The target is the ribonuclease P protein component from an unclassified Candidatus Omnitrophota.

Target sequence: MRLRLTRKQRLLKAQQFKQILKAGRKSSYKRELSVFCMENLLPLARVGIIVPKKNVKLSTRRNRAKRLFREAFRLNQARIKPGLDILIYSYKGAESLDQAQSSLIEALKKANALL

Starting minibinder: DDDIDDMFDDFLEILIDFILMLDDGDVNPDDYREAKRRFEEIWEKLQEAIRRLKERGDPEYDEFDREATSNKKFAESFFSEVEKKLEEEKRRRQ

Structure prediction before any mutation:
Amino acid sequence: MRLRLTRKQRLLKAQQFKQILKAGRKSSYKRELSVFCMENLLPLARVGIIVPKKNVKLSTRRNRAKRLFREAFRLNQARIKPGLDILIYSYKGAESLDQAQSSLIEALKKANALL
Amino acid sequence: DDDIDDMFDDFLEILIDFILMLDDGDVNPDDYREAKRRFEEIWEKLQEAIRRLKERGDPEYDEFDREATSNKKFAESFFSEVEKKLEEEKRRRQ
Repeated sequence: MRLRLTRKQRLLKAQQFKQILKAGRKSSYKRELSVFCMENLLPLARVGIIVPKKNVKLSTRRNRAKRLFREAFRLNQARIKPGLDILIYSYKGAESLDQAQSSLIEALKKANALL
Repeated sequence: DDDIDDMFDDFLEILIDFILMLDDGDVNPDDYREAKRRFEEIWEKLQEAIRRLKERGDPEYDEFDREATSNKKFAESFFSEVEKKLEEEKRRRQ
């Protein structure tokens, strides 16, 4: 059985992204990744991923990076504080799960988003 | 269906580009027109994929349809705002 994030754990509305970008608390890990965190009123954390087109030109590479960061989030969700909407802003994308996972955990530590 | 997840990601990506474009306040008309054209193409593909979910009785149809519709309405407000700004700039040059 494949373990996947449910759609309840994903940010699916553009206005949620806008709100988090504007008002969320930003924490950056080097020039690789920023996370924007905002409290929600839910018993779970939700995730959204931005990989900017100006830095990662090919859409297939952006989509792969988004899948890698979703998988990194899924594998580590037990360590992540509930009640947060977390927006992953990946400046360079990711080429491997190890890379995505390492950068995400470090950024979440800086954001004080880990249990 | 992984294919619809990718289409939805592409759809959201275009909307995020609009959000960033407005936040910068520096709207390039050619970039806007291309992004709007891509939005309309992706919207049509996404609607077709969502219709297929309904036809096969997929339990996620209602959520995808609701979220896509909400995002479309959100996008239309950005289109109106950007086009208004571009028309004001055009009149200032005349």

All structures and binding effects here are computed estimates that only experiments could confirm.

## Round 1

Binder Asn71, in helix 3, hydrogen-bonds to the backbone of target Leu12 and Ala14 and touches Lys13. Is the p.Asn71Asp variant a poorer binder than the starting design, the first incumbent?

Prediction: Yes, a far poorer binder. It docks differently, with Asp71 forming a salt bridge to target Lys18. Aspartate lacks the amide's hydrogen-bond donor, which probably undoes the backbone pairing.

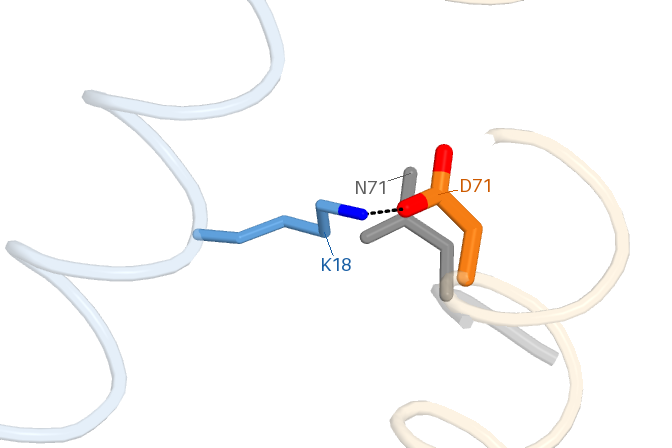
p.Asn71Asp near target Lys18, with the old binder overlaid on the new pose (old side chain gray, new orange, target residues blue). These views use one predicted model apiece and draw its polar contacts as dashes; some don't hold up in repeat predictions, and the text doesn't count them.

## Round 2

In binder helix 1, Glu13 forms salt bridges with target Arg62 and Lys66, while Asp17 grazes target Lys53. Is the binder worse after p.Glu13Ala/p.Asp17Pro?

Prediction: Yes, it binds far worse. No reliable pose emerges. Lost charge pairing, a proline disrupting the helix, or both could be responsible.

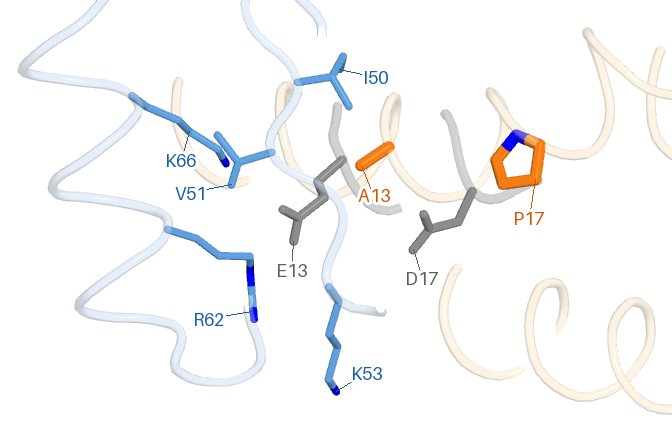
p.Glu13Ala/p.Asp17Pro with target Lys53, Arg62 and Lys66.

## Round 3

Binder Leu12, in helix 1, nestles against target Leu12, Lys13 and Ala14. Is binding diminished in the p.Leu12Phe variant?

Prediction: Yes, greatly diminished. The ring trades target Ala14 for Phe17, and binder Phe8 and Ile19 lose touch with target Leu12 and Ala14, respectively. Its bulk may displace the helix.

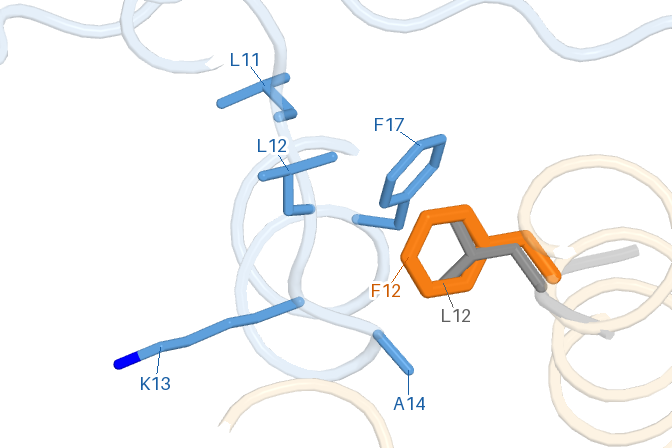
p.Leu12Phe among target Leu12, Lys13, Ala14 and Phe17.

## Round 4

Binder Leu12 meets target Leu12, Lys13 and Ala14, and Glu60 in binder helix 3 pairs with target Arg7. Is p.Leu12Ala/p.Glu60Asp a poorer binder than the incumbent?

Prediction: Yes, a much poorer one. Its placement is uncertain. Alanine may leave a hydrophobic gap and aspartate may fall short of the arginine, but their effects cannot be separated.

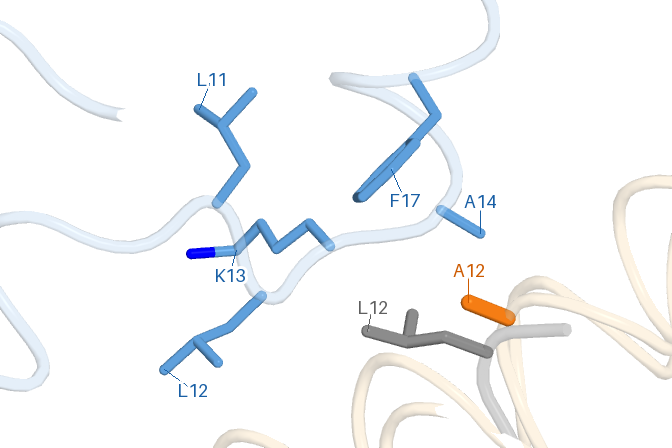
p.Leu12Ala overlaid on the earlier pose, near target Leu12, Ala14 and Phe17.

## Round 5

Binder Leu12 rests on target Leu12 through Ala14, while Arg38 in binder helix 2 lies near the like charges of target Lys53 and Arg62. Is the binder worse after p.Leu12Ile/p.Arg38Ala?

Prediction: Yes, it binds worse. Ile12 exchanges target Ala14 for Phe17, and Ala38 makes no lasting contact. A poorer isoleucine fit may outweigh any relief from repulsion, though neither change is tested alone.

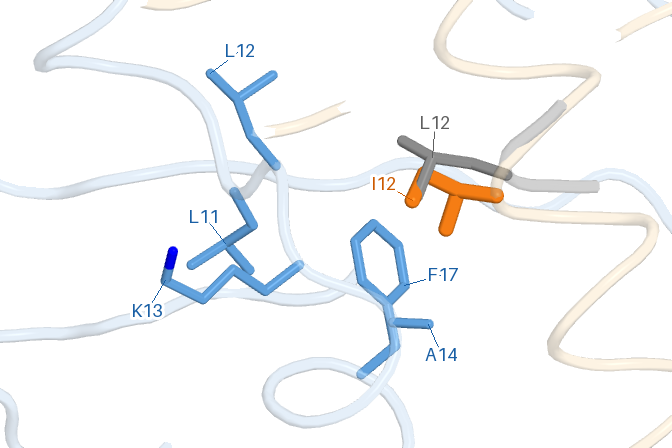
p.Leu12Ile beside target Leu12, Lys13, Ala14 and Phe17.

## Round 6

Binder Ile19, in helix 1, lies against target Ala14 and Lys18. Is binding diminished by p.Ile19Glu?

Prediction: Yes, sharply. Glu19 gains a salt bridge to target Lys18 but leaves Ala14, and binder Glu67 loses target Leu12. The charge pair apparently cannot replace a nonpolar surface here.

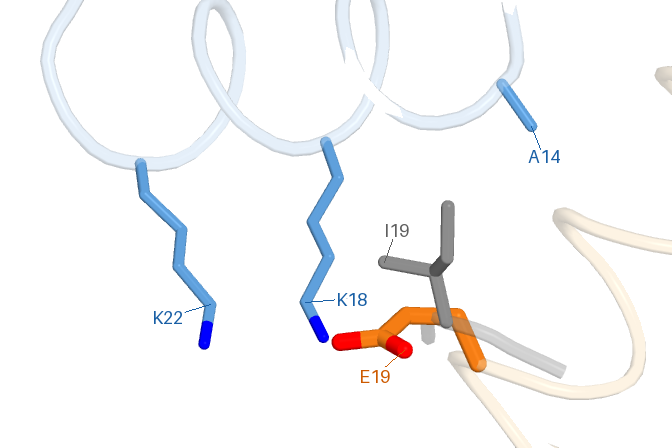
p.Ile19Glu with target Ala14, Lys18 and Lys22.

## Round 7

Binder Phe8, in helix 1, leans on target Leu12. Is the p.Phe8Ile variant a poorer binder than the incumbent?

Prediction: No, it is a better binder and becomes the incumbent. Ile8 only brushes target Arg7 and Leu12. Binder Glu67 gains a salt bridge to target Arg7, while other contacts lapse, including binder Asp6 with target Arg67 and binder Ile19 with target Ala14. The smaller side chain may let the helices settle, but the contacts give no clear explanation.

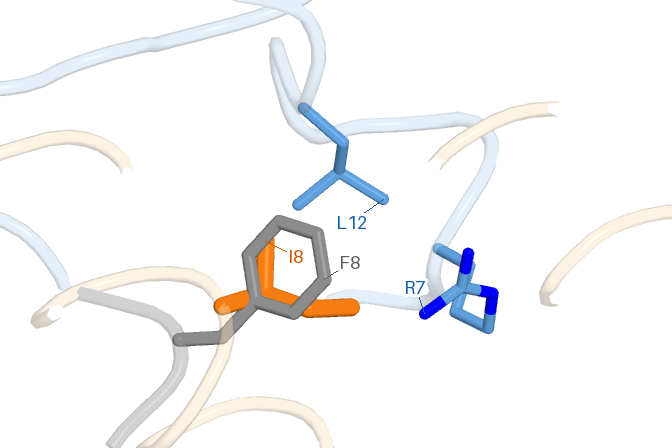
p.Phe8Ile near target Arg7 and Leu12.

## Round 8

Binder Leu15, in helix 1, touches target Ala14. Is the binder worse after p.Leu15Ala?

Prediction: No, it binds about the same, so the incumbent stays. Ala15 hardly reaches target Ala14, suggesting that this contact contributes little.

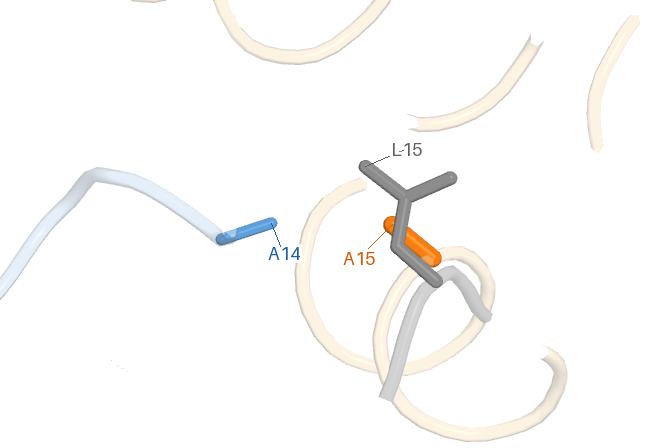
p.Leu15Ala beside target Ala14.

## Round 9

Binder Glu13 pairs with target Arg62 and Lys66. Is binding diminished in the p.Glu13Gln variant?

Prediction: Yes, diminished. Gln13 swaps those salt bridges for a hydrogen bond to the backbone of target Val51. Other contacts rearrange, with binder Asp9 losing its bridge to target Arg10. Since glutamine is similar in size, the missing charge is the likely cause.

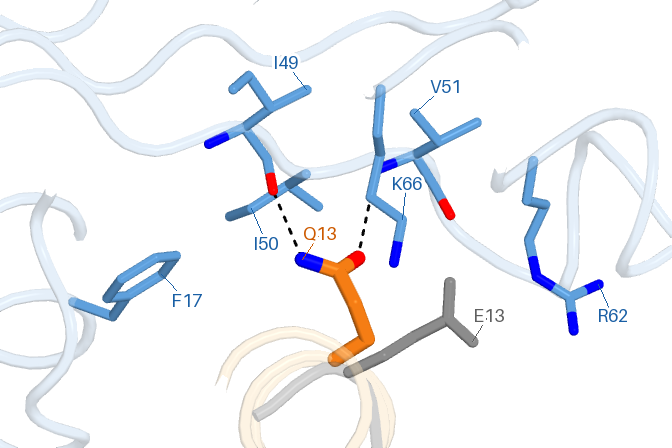
p.Glu13Gln with target Val51, Arg62 and Lys66.

## Round 10

Binder Asn71 holds the backbone of target Leu12 and Ala14. Is p.Asn71Ile a poorer binder than the incumbent?

Prediction: Yes, far poorer. The pose shifts, and Ile71 merely skims target Ala14 and Lys18. Binder Ile16 and Ile19 reach target Leu21, but binder Leu12 slips off target Leu12 and Lys13. Together with round 1, this suggests that the amide positions the binder.

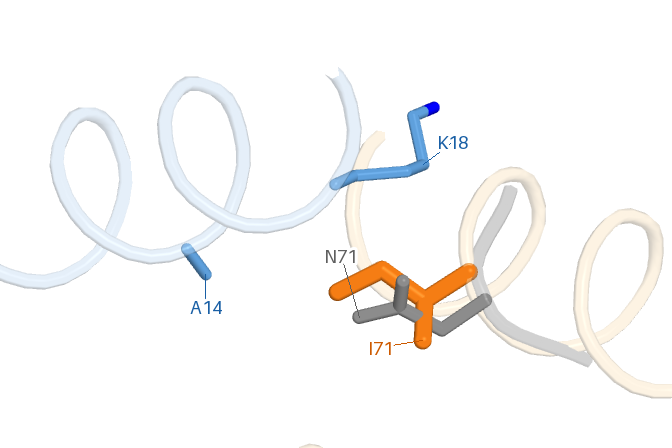
p.Asn71Ile near target Ala14 and Lys18, with the old binder overlaid on the new pose.

## Round 11

Binder Asp9, in helix 1, forms salt bridges with target Arg10 and Arg70. Is the binder worse after p.Asp9Ala?

Prediction: Yes, it binds much worse. Ala9 touches target Arg10 but cannot pair with its charge, and binder Glu13 loses its bridge to target Arg62. The aspartate probably anchors a wider charged network.

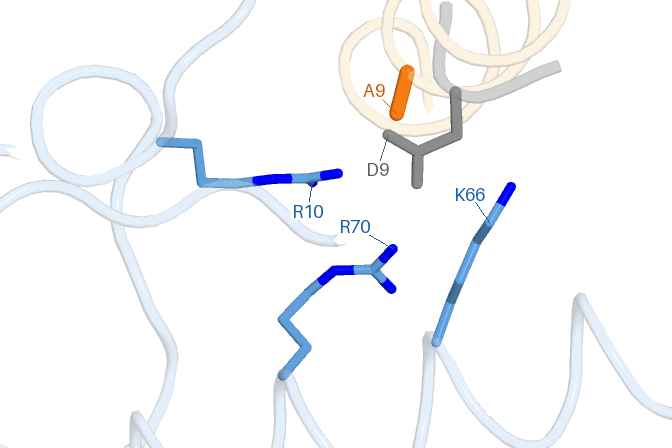
p.Asp9Ala with target Arg10, Lys66 and Arg70.

## Round 12

Binder Asp2, at the start of helix 1, pairs with target Arg4. Is binding diminished by p.Asp2Glu?

Prediction: No, it is essentially undiminished, and the incumbent stays. Glu2 makes only glancing contact with target Arg4, so this salt bridge seems dispensable.

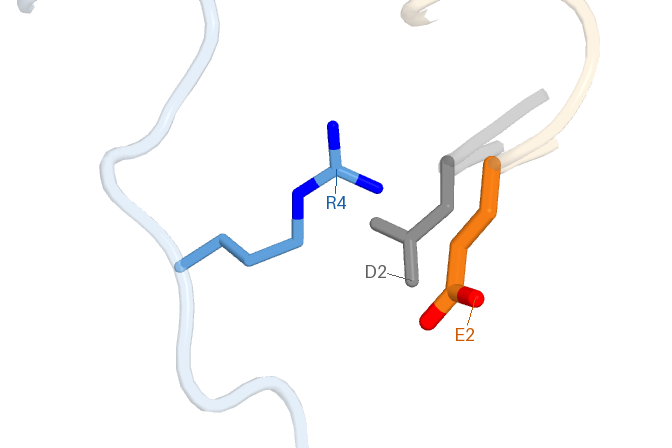
p.Asp2Glu beside target Arg4.

## Round 13

The binder's terminal Asp1 has no regular target partner, and its Ile19 rests on target Lys18. Is p.Asp1Ser/p.Ile19Leu a poorer binder than the incumbent?

Prediction: No, an equivalent binder, and neither change is kept. Ser1 stays free and Leu19 retains target Lys18. Unlike glutamate, leucine preserves the nonpolar character that this position appears to need.

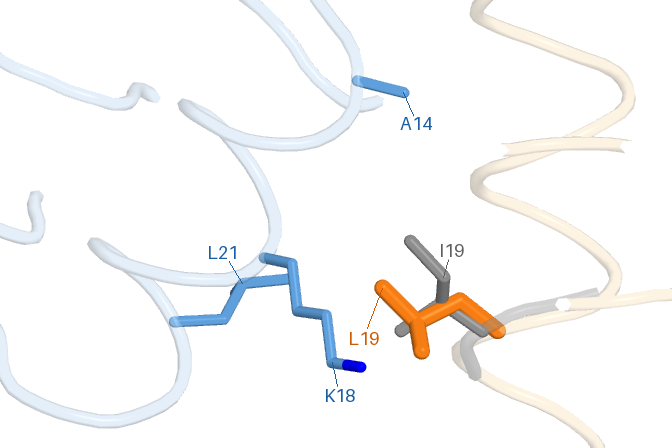
p.Ile19Leu with target Ala14, Lys18 and Leu21.

## Round 14

Binder Leu12 sits against target Leu12, Lys13 and Ala14. Is the binder worse after p.Leu12Tyr?

Prediction: Yes, it binds far worse. The variant cannot be placed with confidence. As with phenylalanine, the ring is probably a poor match for the space.

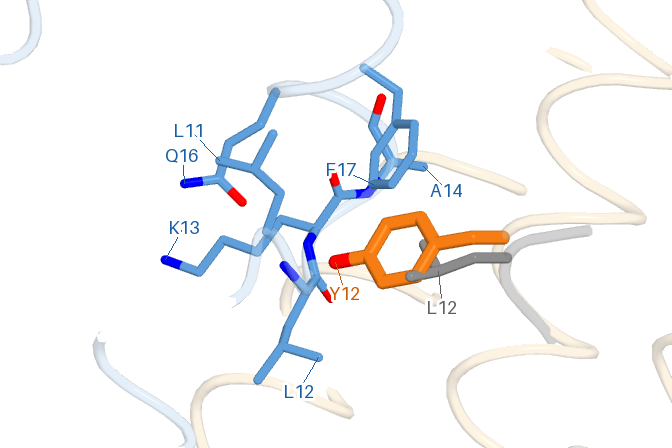
p.Leu12Tyr overlaid on the earlier pose, near target Leu12, Ala14 and Phe17.

## Round 15

Binder Phe64, in helix 3, lies against target Arg7. Is binding diminished in the p.Phe64Ile variant?

Prediction: No; it is enhanced, and the change joins p.Phe8Ile in the incumbent. Ile64 touches the same arginine, so the contacts leave the gain unexplained. A compact side chain may simply fit more easily.

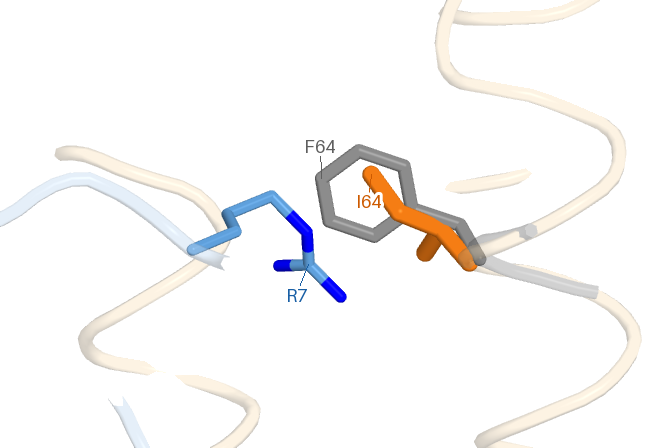
p.Phe64Ile beside target Arg7.

## Round 16

Binder Asp26 sits in a loop with no persistent target contact. Is p.Asp26Trp a poorer binder than the incumbent?

Prediction: No, an equivalent one, and the change is dropped. Trp26 also finds no partner, probably because the loop lies outside the interface.

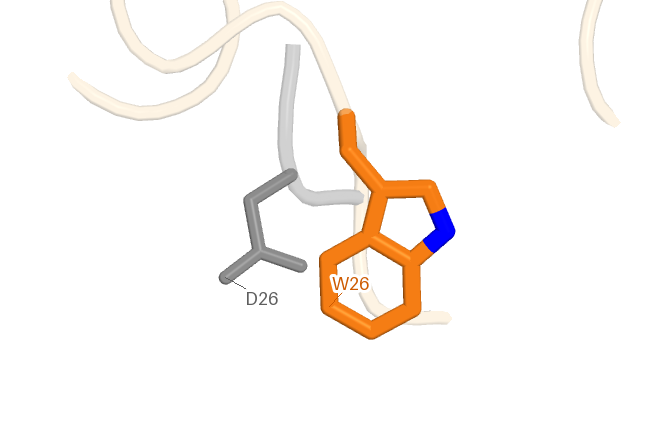
p.Asp26Trp with the old binder overlaid on the new pose and no target residue close enough to draw.

## Round 17

Binder Asp26 remains unengaged. Is the binder worse after p.Asp26Glu?

Prediction: No, it binds about the same, and the incumbent stands. Glu26 keeps the charge, but its extra reach brings no stable contact.

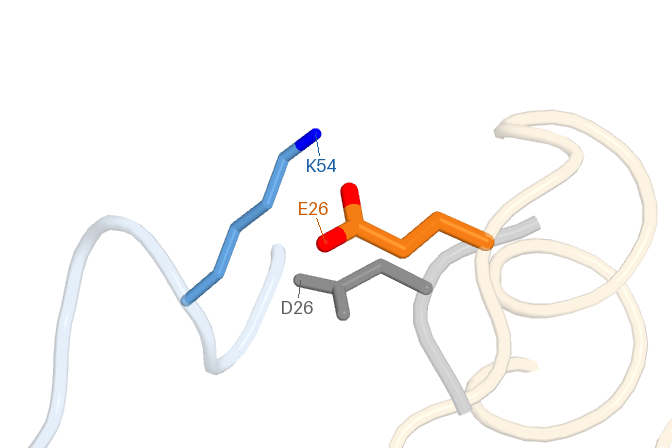
p.Asp26Glu with target Lys54.

## Round 18

In binder helix 3, Phe74 covers target Ala14, Gln15 and Lys18, while binder Ala75 has no consistent target contact. Is binding diminished by p.Phe74Met/p.Ala75Gly?

Prediction: No; it is enhanced, and both changes enter the incumbent. Met74 touches only target Gln15. Binder Leu12 now also reaches target Phe17, while binder Asp5 loses its bridge to target Arg7. Less bulk may let helix 1 seat more closely, though neither change can be credited alone.

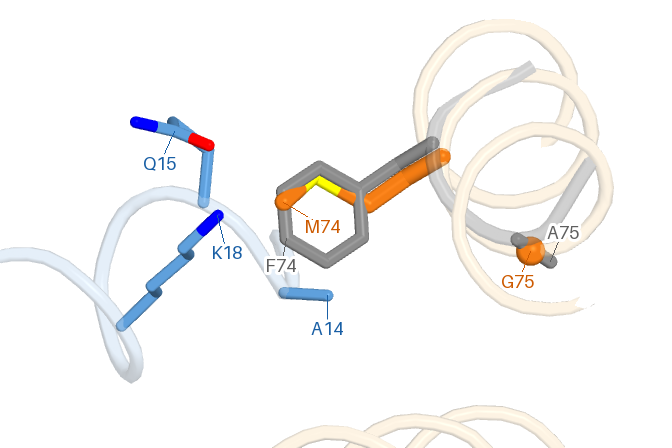
p.Phe74Met/p.Ala75Gly near target Ala14, Gln15 and Lys18.

## Round 19

Binder Leu12 now contacts target Leu12, Lys13, Ala14 and Phe17. Is p.Leu12Gln a poorer binder than the incumbent?

Prediction: Yes, a far poorer binder. Gln12 hydrogen-bonds to the backbone of target Leu11 and Leu12 and still touches Phe17. Those bonds probably fail to repay the cost of burying a polar group.

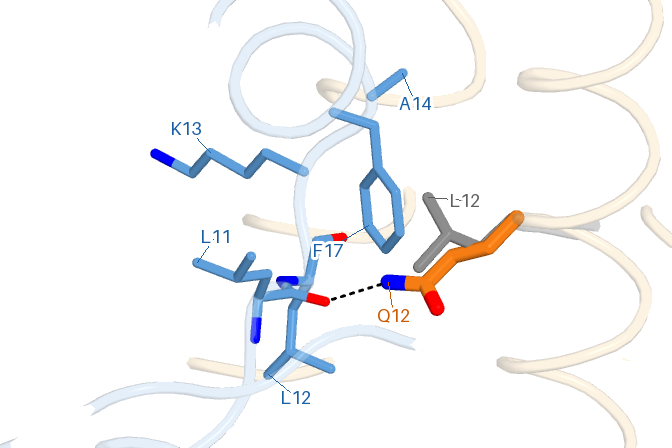
p.Leu12Gln among target Leu11, Leu12 and Phe17.

## What does this target want from a binder?

The best design carries p.Phe8Ile/p.Phe64Ile/p.Phe74Met/p.Ala75Gly. It is predicted to bind far better than the starting design, through a confidently modelled interface.

Final sequence: DDDIDDMIDDFLEILIDFILMLDDGDVNPDDYREAKRRFEEIWEKLQEAIRRLKERGDPEYDEIDREATSNKKMGESFFSEVEKKLEEEKRRRQ

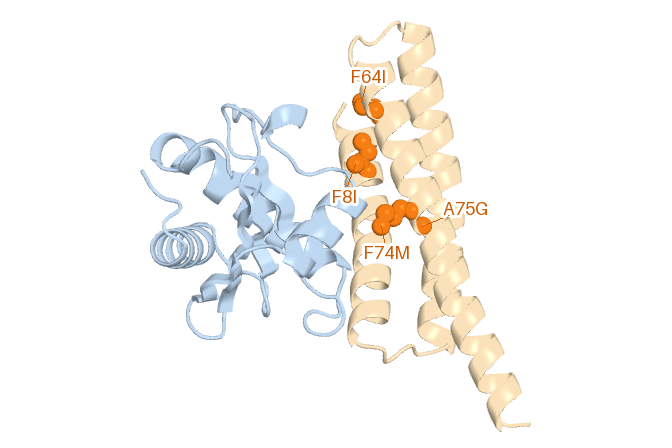
The final complex, with the target pale blue, the binder pale orange and side chains that differ from the start as orange spheres.

The predictions favor a closely fitted hydrophobic center bordered by acids. At binder position 12 they favor leucine, set against target Leu12, Lys13, Ala14 and Phe17, and at position 71 an asparagine to hold the target backbone. Binder Asp9 answers the charges of target Arg10 and Arg70, and binder Glu13 those of target Arg62 and Lys66. Binder position 19 suits isoleucine or leucine. Binder Ile16 meets target Phe17 and Ile50, though its importance is untested.

Around this center, the predictions prefer isoleucine to phenylalanine at binder positions 8 and 64, and favor Met74 and Gly75 as a pair. Binder positions 1, 2, 15 and 26 tolerate the changes tried. The predictions argue against aromatic or polar residues at binder position 12, replacing Asn71, neutralizing Asp9 or Glu13, and placing an acid at position 19, even when the change brings a new hydrogen bond or salt bridge.